The target was an FeS cluster biogenesis domain-containing protein from Archaea.

Target sequence: MITVTSKAVETINAIVKEAKKTDPIRVFFAGYSCSGPSYMMAFDKKKDEDIETKVDGFTLIYEKGLEEELKEAIVDSVDTPEGPGVIVRVKPTGTTACSTCAGCH

Starting nanobody, numbered sequentially along the chain: QVQLVESGGGLVQPGGSLRLSCAASRSLSSFDFVGWYRQAPGKERESVASHLGGYGTYYADSVKGRFTISRDNAKNTVYLQMNSLKPEDTAVYYCTTASRAKFERSWGQGTQVTVSS

Computed backbone of the complex, before any changes:
Amino acid sequence: MITVTSKAVETINAIVKEAKKTDPIRVFFAGYSCSGPSYMMAFDKKKDEDIETKVDGFTLIYEKGLEEELKEAIVDSVDTPEGPGVIVRVKPTGTTACSTCAGCH
Amino acid sequence: QVQLVESGGGLVQPGGSLRLSCAASRSLSSFDFVGWYRQAPGKERESVASHLGGYGTYYADSVKGRFTISRDNAKNTVYLQMNSLKPEDTAVYYCTTASRAKFERSWGQGTQVTVSS
């Protein structure tokens, strides 16, 4: 099951309140990082084939093809230039660490 | 929401080059997500290239070494340089951006790229 940290729950609920939206929040593939694949979140409409996960105060959706990759994912809070935001971390998929990525460790 | 307008598509011969542009109506920060997706007839939309601030740049295996995503913050524009084009690159190309702090995702209306002899 996808894990949402307590801080991420607070951040997500604040974003939802500010946006005044009741839409589900889609988790989507955003690319690869030094730590492996990266995902982001955005308000979106549920599609028939989406997997749905209810969290306190909001609903997450993602396409069926991502279910296996996201079952151990961690949604966490992160500071951004626009204020607190959210990232989705997944386990590395092996040896995908990139030593030349900007901002990598 | 960000308004995104793509341009630079067209018809090109195999081996040719095109540069797509995506003009944004608001400032692009170095920590926002920007990306290019494409959709060929009868296929699902697929990610081609993207940049997520603090995490790096992604290219699909089918375009690595041929396509380059870049941005010009002064012009609020994202580019996709496409070299060594193949008929398999024929698709409608879409610009997208997303915000980690606002859960906003915006799509352009798309620009057609056709690679044909």
């Amino acid at each position: 099951m996808i894990t949402v940290t307590s801080k991420a729950v607070e951040t997500i609920n604040a974003i939802v309140k500010e946006a005044k939206k009741t839409d589900p929040i889609r988790v989507f593939f955003a690319g690869y990082s030094c730590s492996g694949p990266s995902y982001m979140m955005a308000f979106d409409k549920k599609k028939d084939e989406d997997i749905e996960t209810k969290v306190d105060g909001f609903t997450l959706i993602y396409e069926k093809g991502l279910e296996e990759e996201l079952k151990e994912a961690i949604v966490d809070s992160v500071d951004t230039p626009e204020g607190p935001g959210v990232i989705v971390r997944v386990k590395p998929t092996g040896t995908t660490a990139c030593s030349t990525c900007a901002g990598c460790h | 929401q960000v308004q995104l307008v793509e341009s630079g598509g067209g018809l090109v011969q195999p081996g040719g080059s095109l540069r797509l542009s995506c003009a944004a109506s608001r400032s692009l920060s170095s920590f926002d997500f920007v990306g290019w997706y494409r959709q060929a007839p009868g296929k699902e939309r697929e990610s081609v290239a993207s940049h997520l601030g603090g995490y790096g740049t992604y290219y699909a295996d089918s375009v690595k070494g041929r396509f380059t995503i870049s941005r010009d913050n002064a012009k609020n524009t994202v580019y996709l340089q496409m070299n060594s084009l193949k008929p398999e690159d024929t698709a409608v190309y879409y610009c997208t951006t997303a915000s980690r702090a606002k859960f906003e995702r915006s799509w352009g209306q798309g620009t057609q790229v056709t690679v044909s002899s």

All structures here were computed, and every statement about binding is a prediction drawn from a modeled interface rather than a measurement.

## Design 1: L52->N

The edit L52->N, in the binder's CDR2, was expected to leave affinity about unchanged. Leucine had only grazed target A30, S38 and M40, whereas asparagine formed a hydrogen bond to S38. Trading marginal nonpolar contact for a polar bond apparently came out even, and the starting design remained the parent.

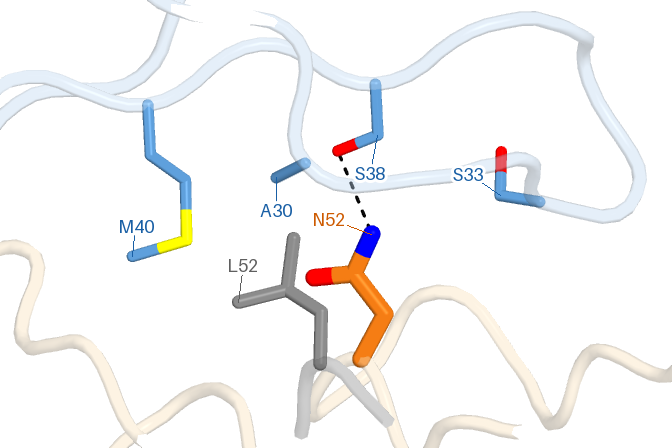
L52->N near target A30, S33, S38 and M40, with the old side chain gray, the new one orange and target residues blue. These views use one predicted model apiece and draw its polar contacts as dashes; the text counts only contacts that most of the models share.

## Design 2: Y55->F and F103->Y

Together, Y55->F in CDR2 and F103->Y in CDR3 were expected to reduce affinity. Binder F103 had nestled among target I12, I15, I25, M41, A42, F43 and V86, with a backbone hydrogen bond to F43. Tyrosine retained all but V86, while F55 drew back from target S33. The pose shifted, bringing binder L52 against target A30 and S33 but breaking the backbone bond between binder R100 and target V86. A hydroxyl may suit this greasy pocket poorly, though the pairing left the cause uncertain.

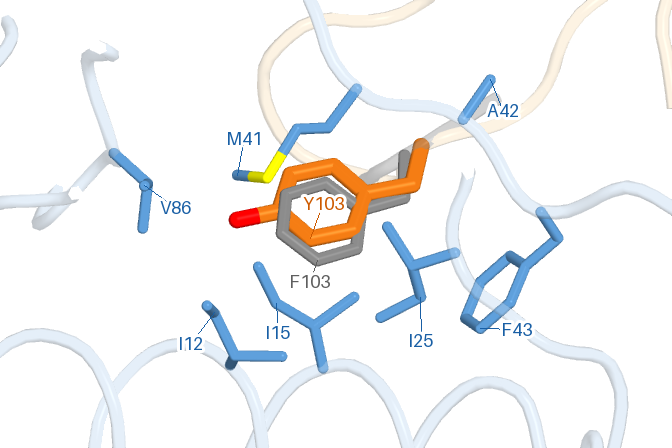
F103->Y among target I12, I15, I25, M41, A42, F43 and V86.

## Design 3: F103->T

On its own, F103->T was expected to reduce affinity. Threonine preserved the backbone bond to target F43, but its short side chain reached only I15 and M41. The pocket probably needed a large hydrophobic group to fill it, something backbone pairing could not replace.

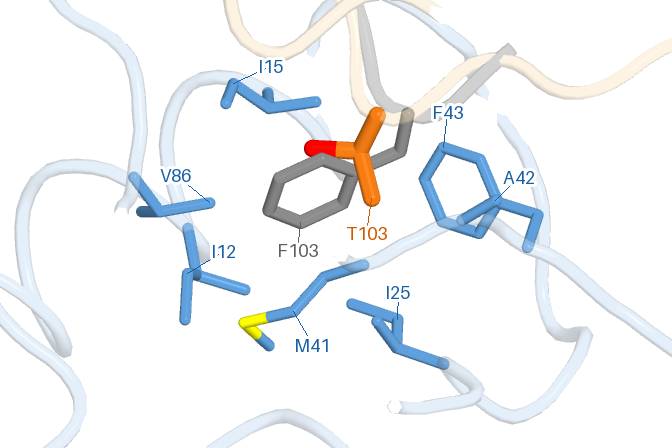
F103->T with target I12, I15, I25, M41, A42, F43 and V86.

## Design 4: A98->V and S99->T

Little change in affinity was expected from the CDR3 edits A98->V and S99->T. Valine extended alanine's contact with target M40 to F28 and A42, and binder F33 also reached F28. However, threonine gave up serine's hydrogen bond to target E82, binder R105 left F28, and binder R100 lost its backbone bond to V86. Gains and losses seemed to cancel, and neither edit was kept.

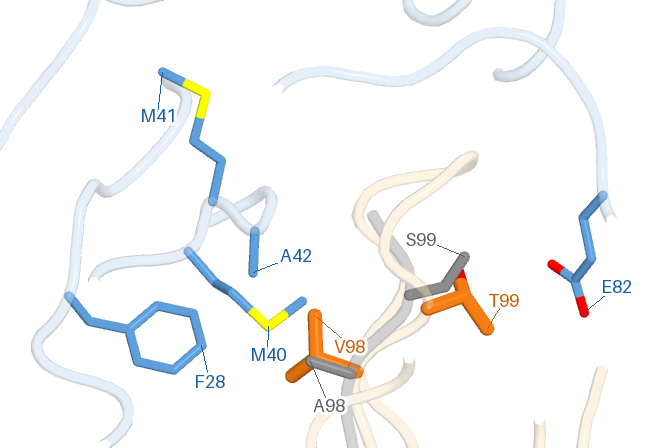
A98->V and S99->T near target F28, M40, A42 and E82.

## Design 5: Y58->D

The CDR2 edit Y58->D was expected to lower affinity. Tyrosine had lain across target F29, G31 and Y32. Aspartate still touched Y32 and hydrogen-bonded to its backbone, but abandoned the other residues. The new bond probably could not repay the lost ring surface and the cost of stripping water from a charged group.

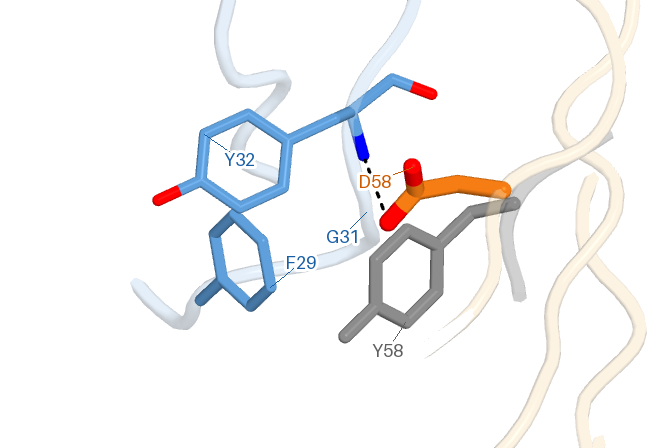
Y58->D beside target F29, G31 and Y32.

## Design 6: R105->L

Reduced affinity was predicted for R105->L in CDR3. Both arginine and leucine rested against target F28, so the contacts did not explain the difference. Arginine's flat, charged tip can interact favorably with an aromatic ring, which leucine may have failed to match.

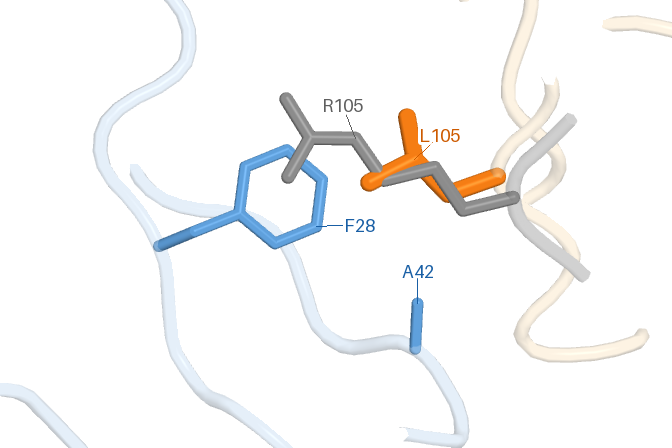
R105->L near target F28 and A42.

## Design 7: S99->I

The single edit S99->I was expected to enhance affinity. Isoleucine surrendered the hydrogen bond to target E82 and merely brushed M40. Elsewhere, binder L52 settled against target A30, while binder R100 lost its backbone bond to V86 and binder A101 left E82. These changes offered no clear reason for the gain, although isoleucine may have influenced the shape of CDR3. This design became the parent.

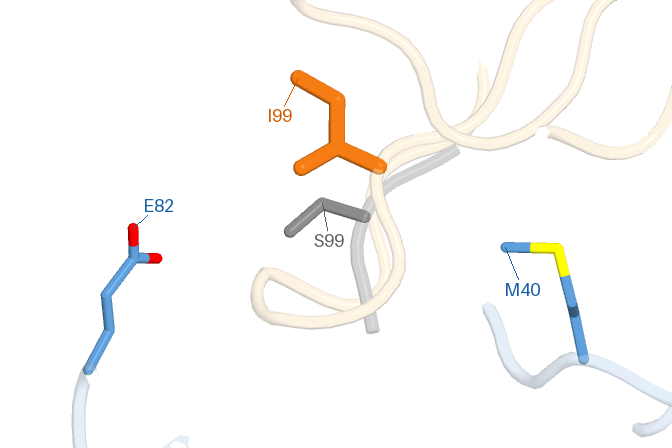
S99->I with target M40 and E82.

## Design 8: Y58->L

With Y58->L, affinity was expected to fall. Leucine touched target F29, G31 and Y32, just as tyrosine had. Since both this uncharged replacement and the earlier aspartate fared worse, the site plausibly favored a flat ring lying across the exposed glycine and its aromatic neighbors.

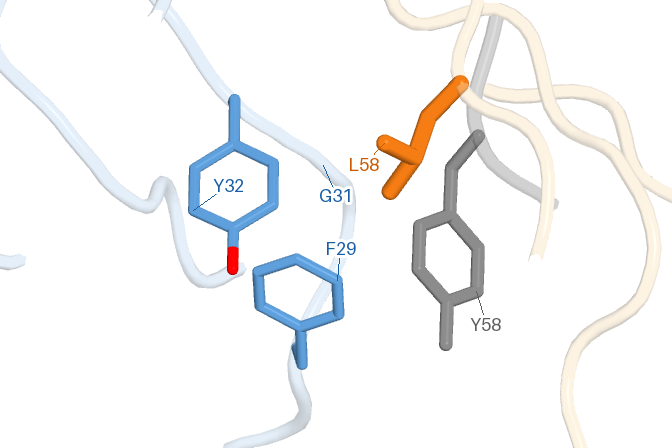
Y58->L against target F29, G31 and Y32.

## Design 9: R105->K

The edit R105->K was expected to reduce affinity sharply. Lysine retained both the positive charge and the contact with target F28, leaving the size of the loss unexplained. Taken with the leucine result, this suggested that neither charge nor nonpolar bulk sufficed, and that arginine's planar guanidinium group mattered.

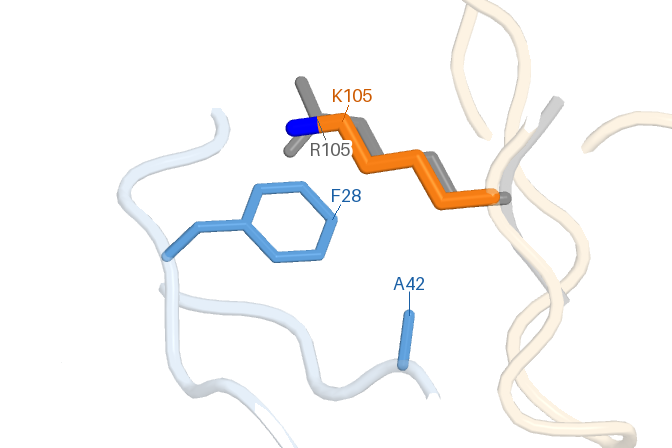
R105->K beside target F28 and A42.

## Design 10: F33->Y and A101->Y

Combining F33->Y in CDR1 with A101->Y in CDR3 was expected to enhance affinity. Binder Y33 covered target F28, A30 and M40, as phenylalanine had in the parent, and Y101 skimmed target I15 as lightly as alanine. The contacts therefore gave no explanation, and neither edit could be credited alone. Both were carried into the new parent.

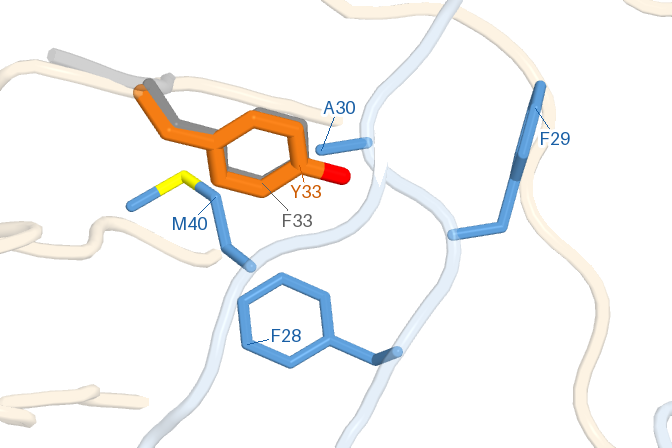
F33->Y over target F28, F29, A30 and M40.

## Design 11: L52->F and A98->F

A large drop in affinity was expected from L52->F with A98->F. Binder F52 added target M40 to its contact with A30, and F98 pressed against F28, M40, M41 and A42, where alanine had made only faint contact. Meanwhile, binder Y33 lost F28 and M40. The new rings appeared to compete with Y33 for the same surface, a reminder that extra contacts can displace existing ones.

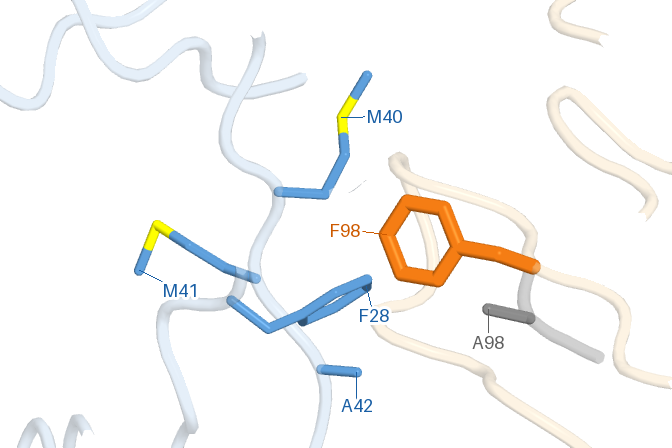
A98->F with target F28, M40, M41 and A42.

## Design 12: Y55->W and R105->A

The pair Y55->W and R105->A was expected to reduce affinity greatly. In the parent, binder Y55 had touched target S33 and made a backbone hydrogen bond to target T100, but tryptophan found no stable contact. Binder L52 also left target A30. Alanine at 105 remained against target F28, though without arginine's tip. Either edit, or both, could have caused the loss.

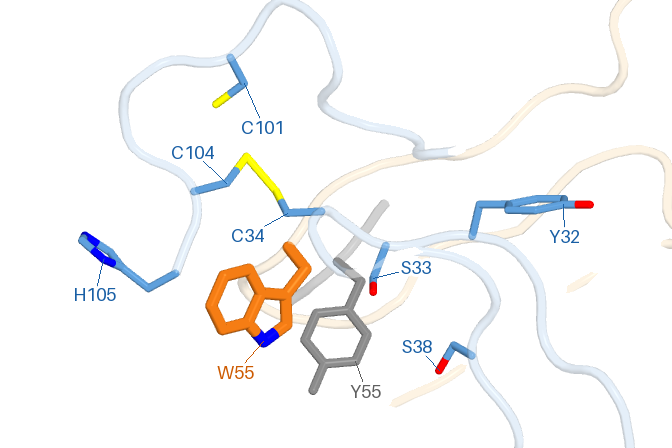
Y55->W near target Y32, S33, C34, S38, C101, C104 and H105.

## Design 13: Y55->I and R105->L

Affinity was expected to decline with Y55->I and R105->L. Isoleucine held on to target S33 but lost the bond to T100. Leucine reached target A42 and D44 as well as F28, and binder framework residue Y37 gained a hydrogen bond to the backbone of target F29. Because R105->L had already been unfavorable alone, this result said little about isoleucine at 55.

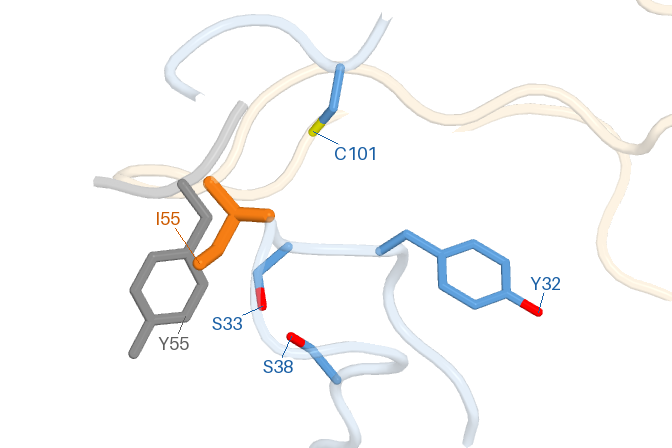
Y55->I beside target Y32, S33, S38 and C101.

## Design 14: Y58->W and R105->V

Pairing Y58->W with R105->V was expected to reduce affinity substantially. Tryptophan covered target F29, G31 and Y32, and valine touched F28 and A42. The binder's framework also engaged target F29, through Y37 and S47. These broader contacts did not explain the loss. Removing arginine was a plausible cause, given the earlier results, so tryptophan's own effect remained unknown.

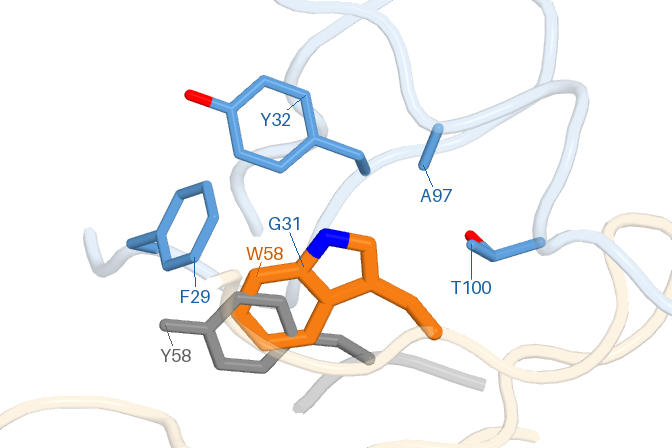
Y58->W with target F29, G31, Y32, A97 and T100.

## Design 15: G56->L and K102->T

The edits G56->L in CDR2 and K102->T in CDR3 were expected to enhance affinity. Glycine had scarcely reached target T100, whereas leucine leaned against target S33, taking over from binder Y55. Threonine, like lysine, only grazed target I15 and F43. Binder R105 gained target A42, and binder F103 lost V86. Leucine's added surface may have helped, but its effect was not isolated. Both edits joined the parent.

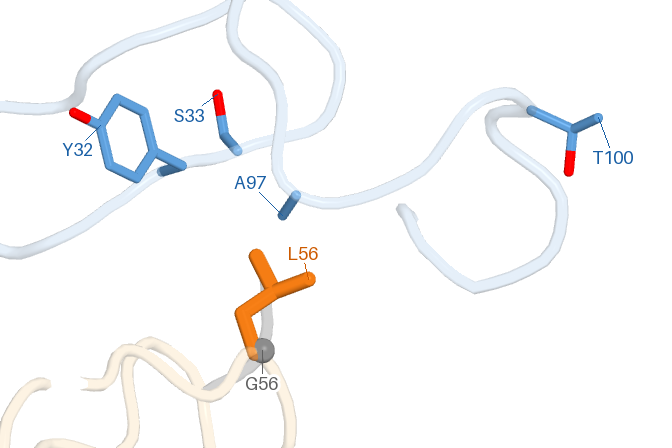
G56->L near target Y32, S33, A97 and T100.

## Design 16: Y33->W and L56->T

For Y33->W with L56->T, a steep reduction in affinity was expected. Tryptophan retained target F28, A30 and M40 and added a hydrogen bond to the A30 backbone. Threonine exchanged target S33 for A97, and binder L52 lost A30. Binder Y101 gained target T80, E82 and G85, and a like-charge approach between binder E44 and target E49 disappeared. Despite these apparent gains, the larger ring or the loss of leucine may have spoiled the fit of CDR2. The edits were discarded.

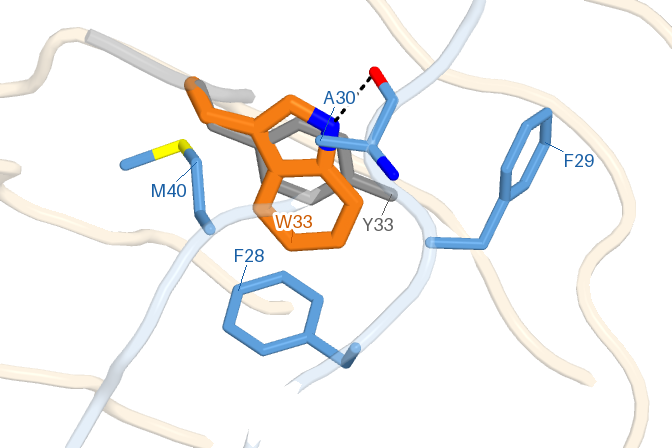
Y33->W over target F28, F29, A30 and M40.

## The final design

Design 15 was the best overall, carrying F33->Y, G56->L, S99->I, A101->Y and K102->T. Its interface was modeled with confidence, and its predicted affinity was far higher than that of the starting nanobody.

Final sequence: QVQLVESGGGLVQPGGSLRLSCAASRSLSSFDYVGWYRQAPGKERESVASHLGGYLTYYADSVKGRFTISRDNAKNTVYLQMNSLKPEDTAVYYCTTAIRYTFERSWGQGTQVTVSS

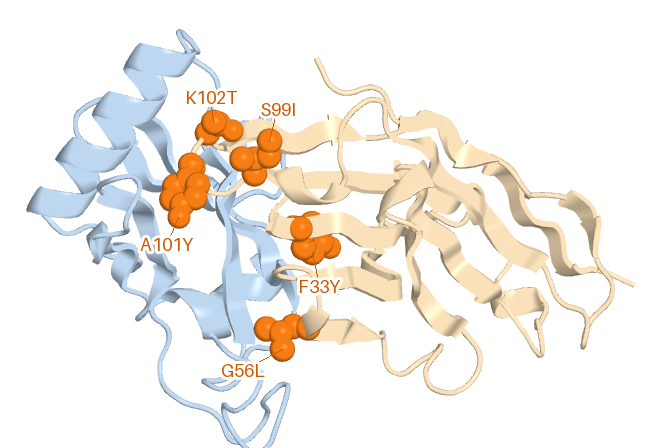
The whole final complex, with the target pale blue, the binder pale orange and side chains that differ from the start as orange spheres.

## What the predictions favored

The predictions favored a large hydrophobic ring at binder position 103, filling the pocket formed by target I12, I15, I25, M41, A42 and F43 while its backbone paired with F43. Phenylalanine served best among the residues tried. They also favored arginine at 105 against target F28, and tyrosine at 58 across target F29, G31 and Y32. Every design that replaced one of these residues had lower predicted affinity.

Target F28, A30 and M40 suited a single aromatic ring at binder position 33, flanked by L52 on A30 and R100 on M40. Leucine at 56 covered target S33, although its benefit was seen only alongside T102. Isoleucine was preferred to serine at 99 despite little direct contact.

The predictions argued against shrinking the side chain at 103, substituting lysine for arginine at 105, and crowding in rings at 52 and 98 together. Added hydrogen bonds were no guarantee of progress, and a good fit of nonpolar and aromatic surfaces appeared to matter more.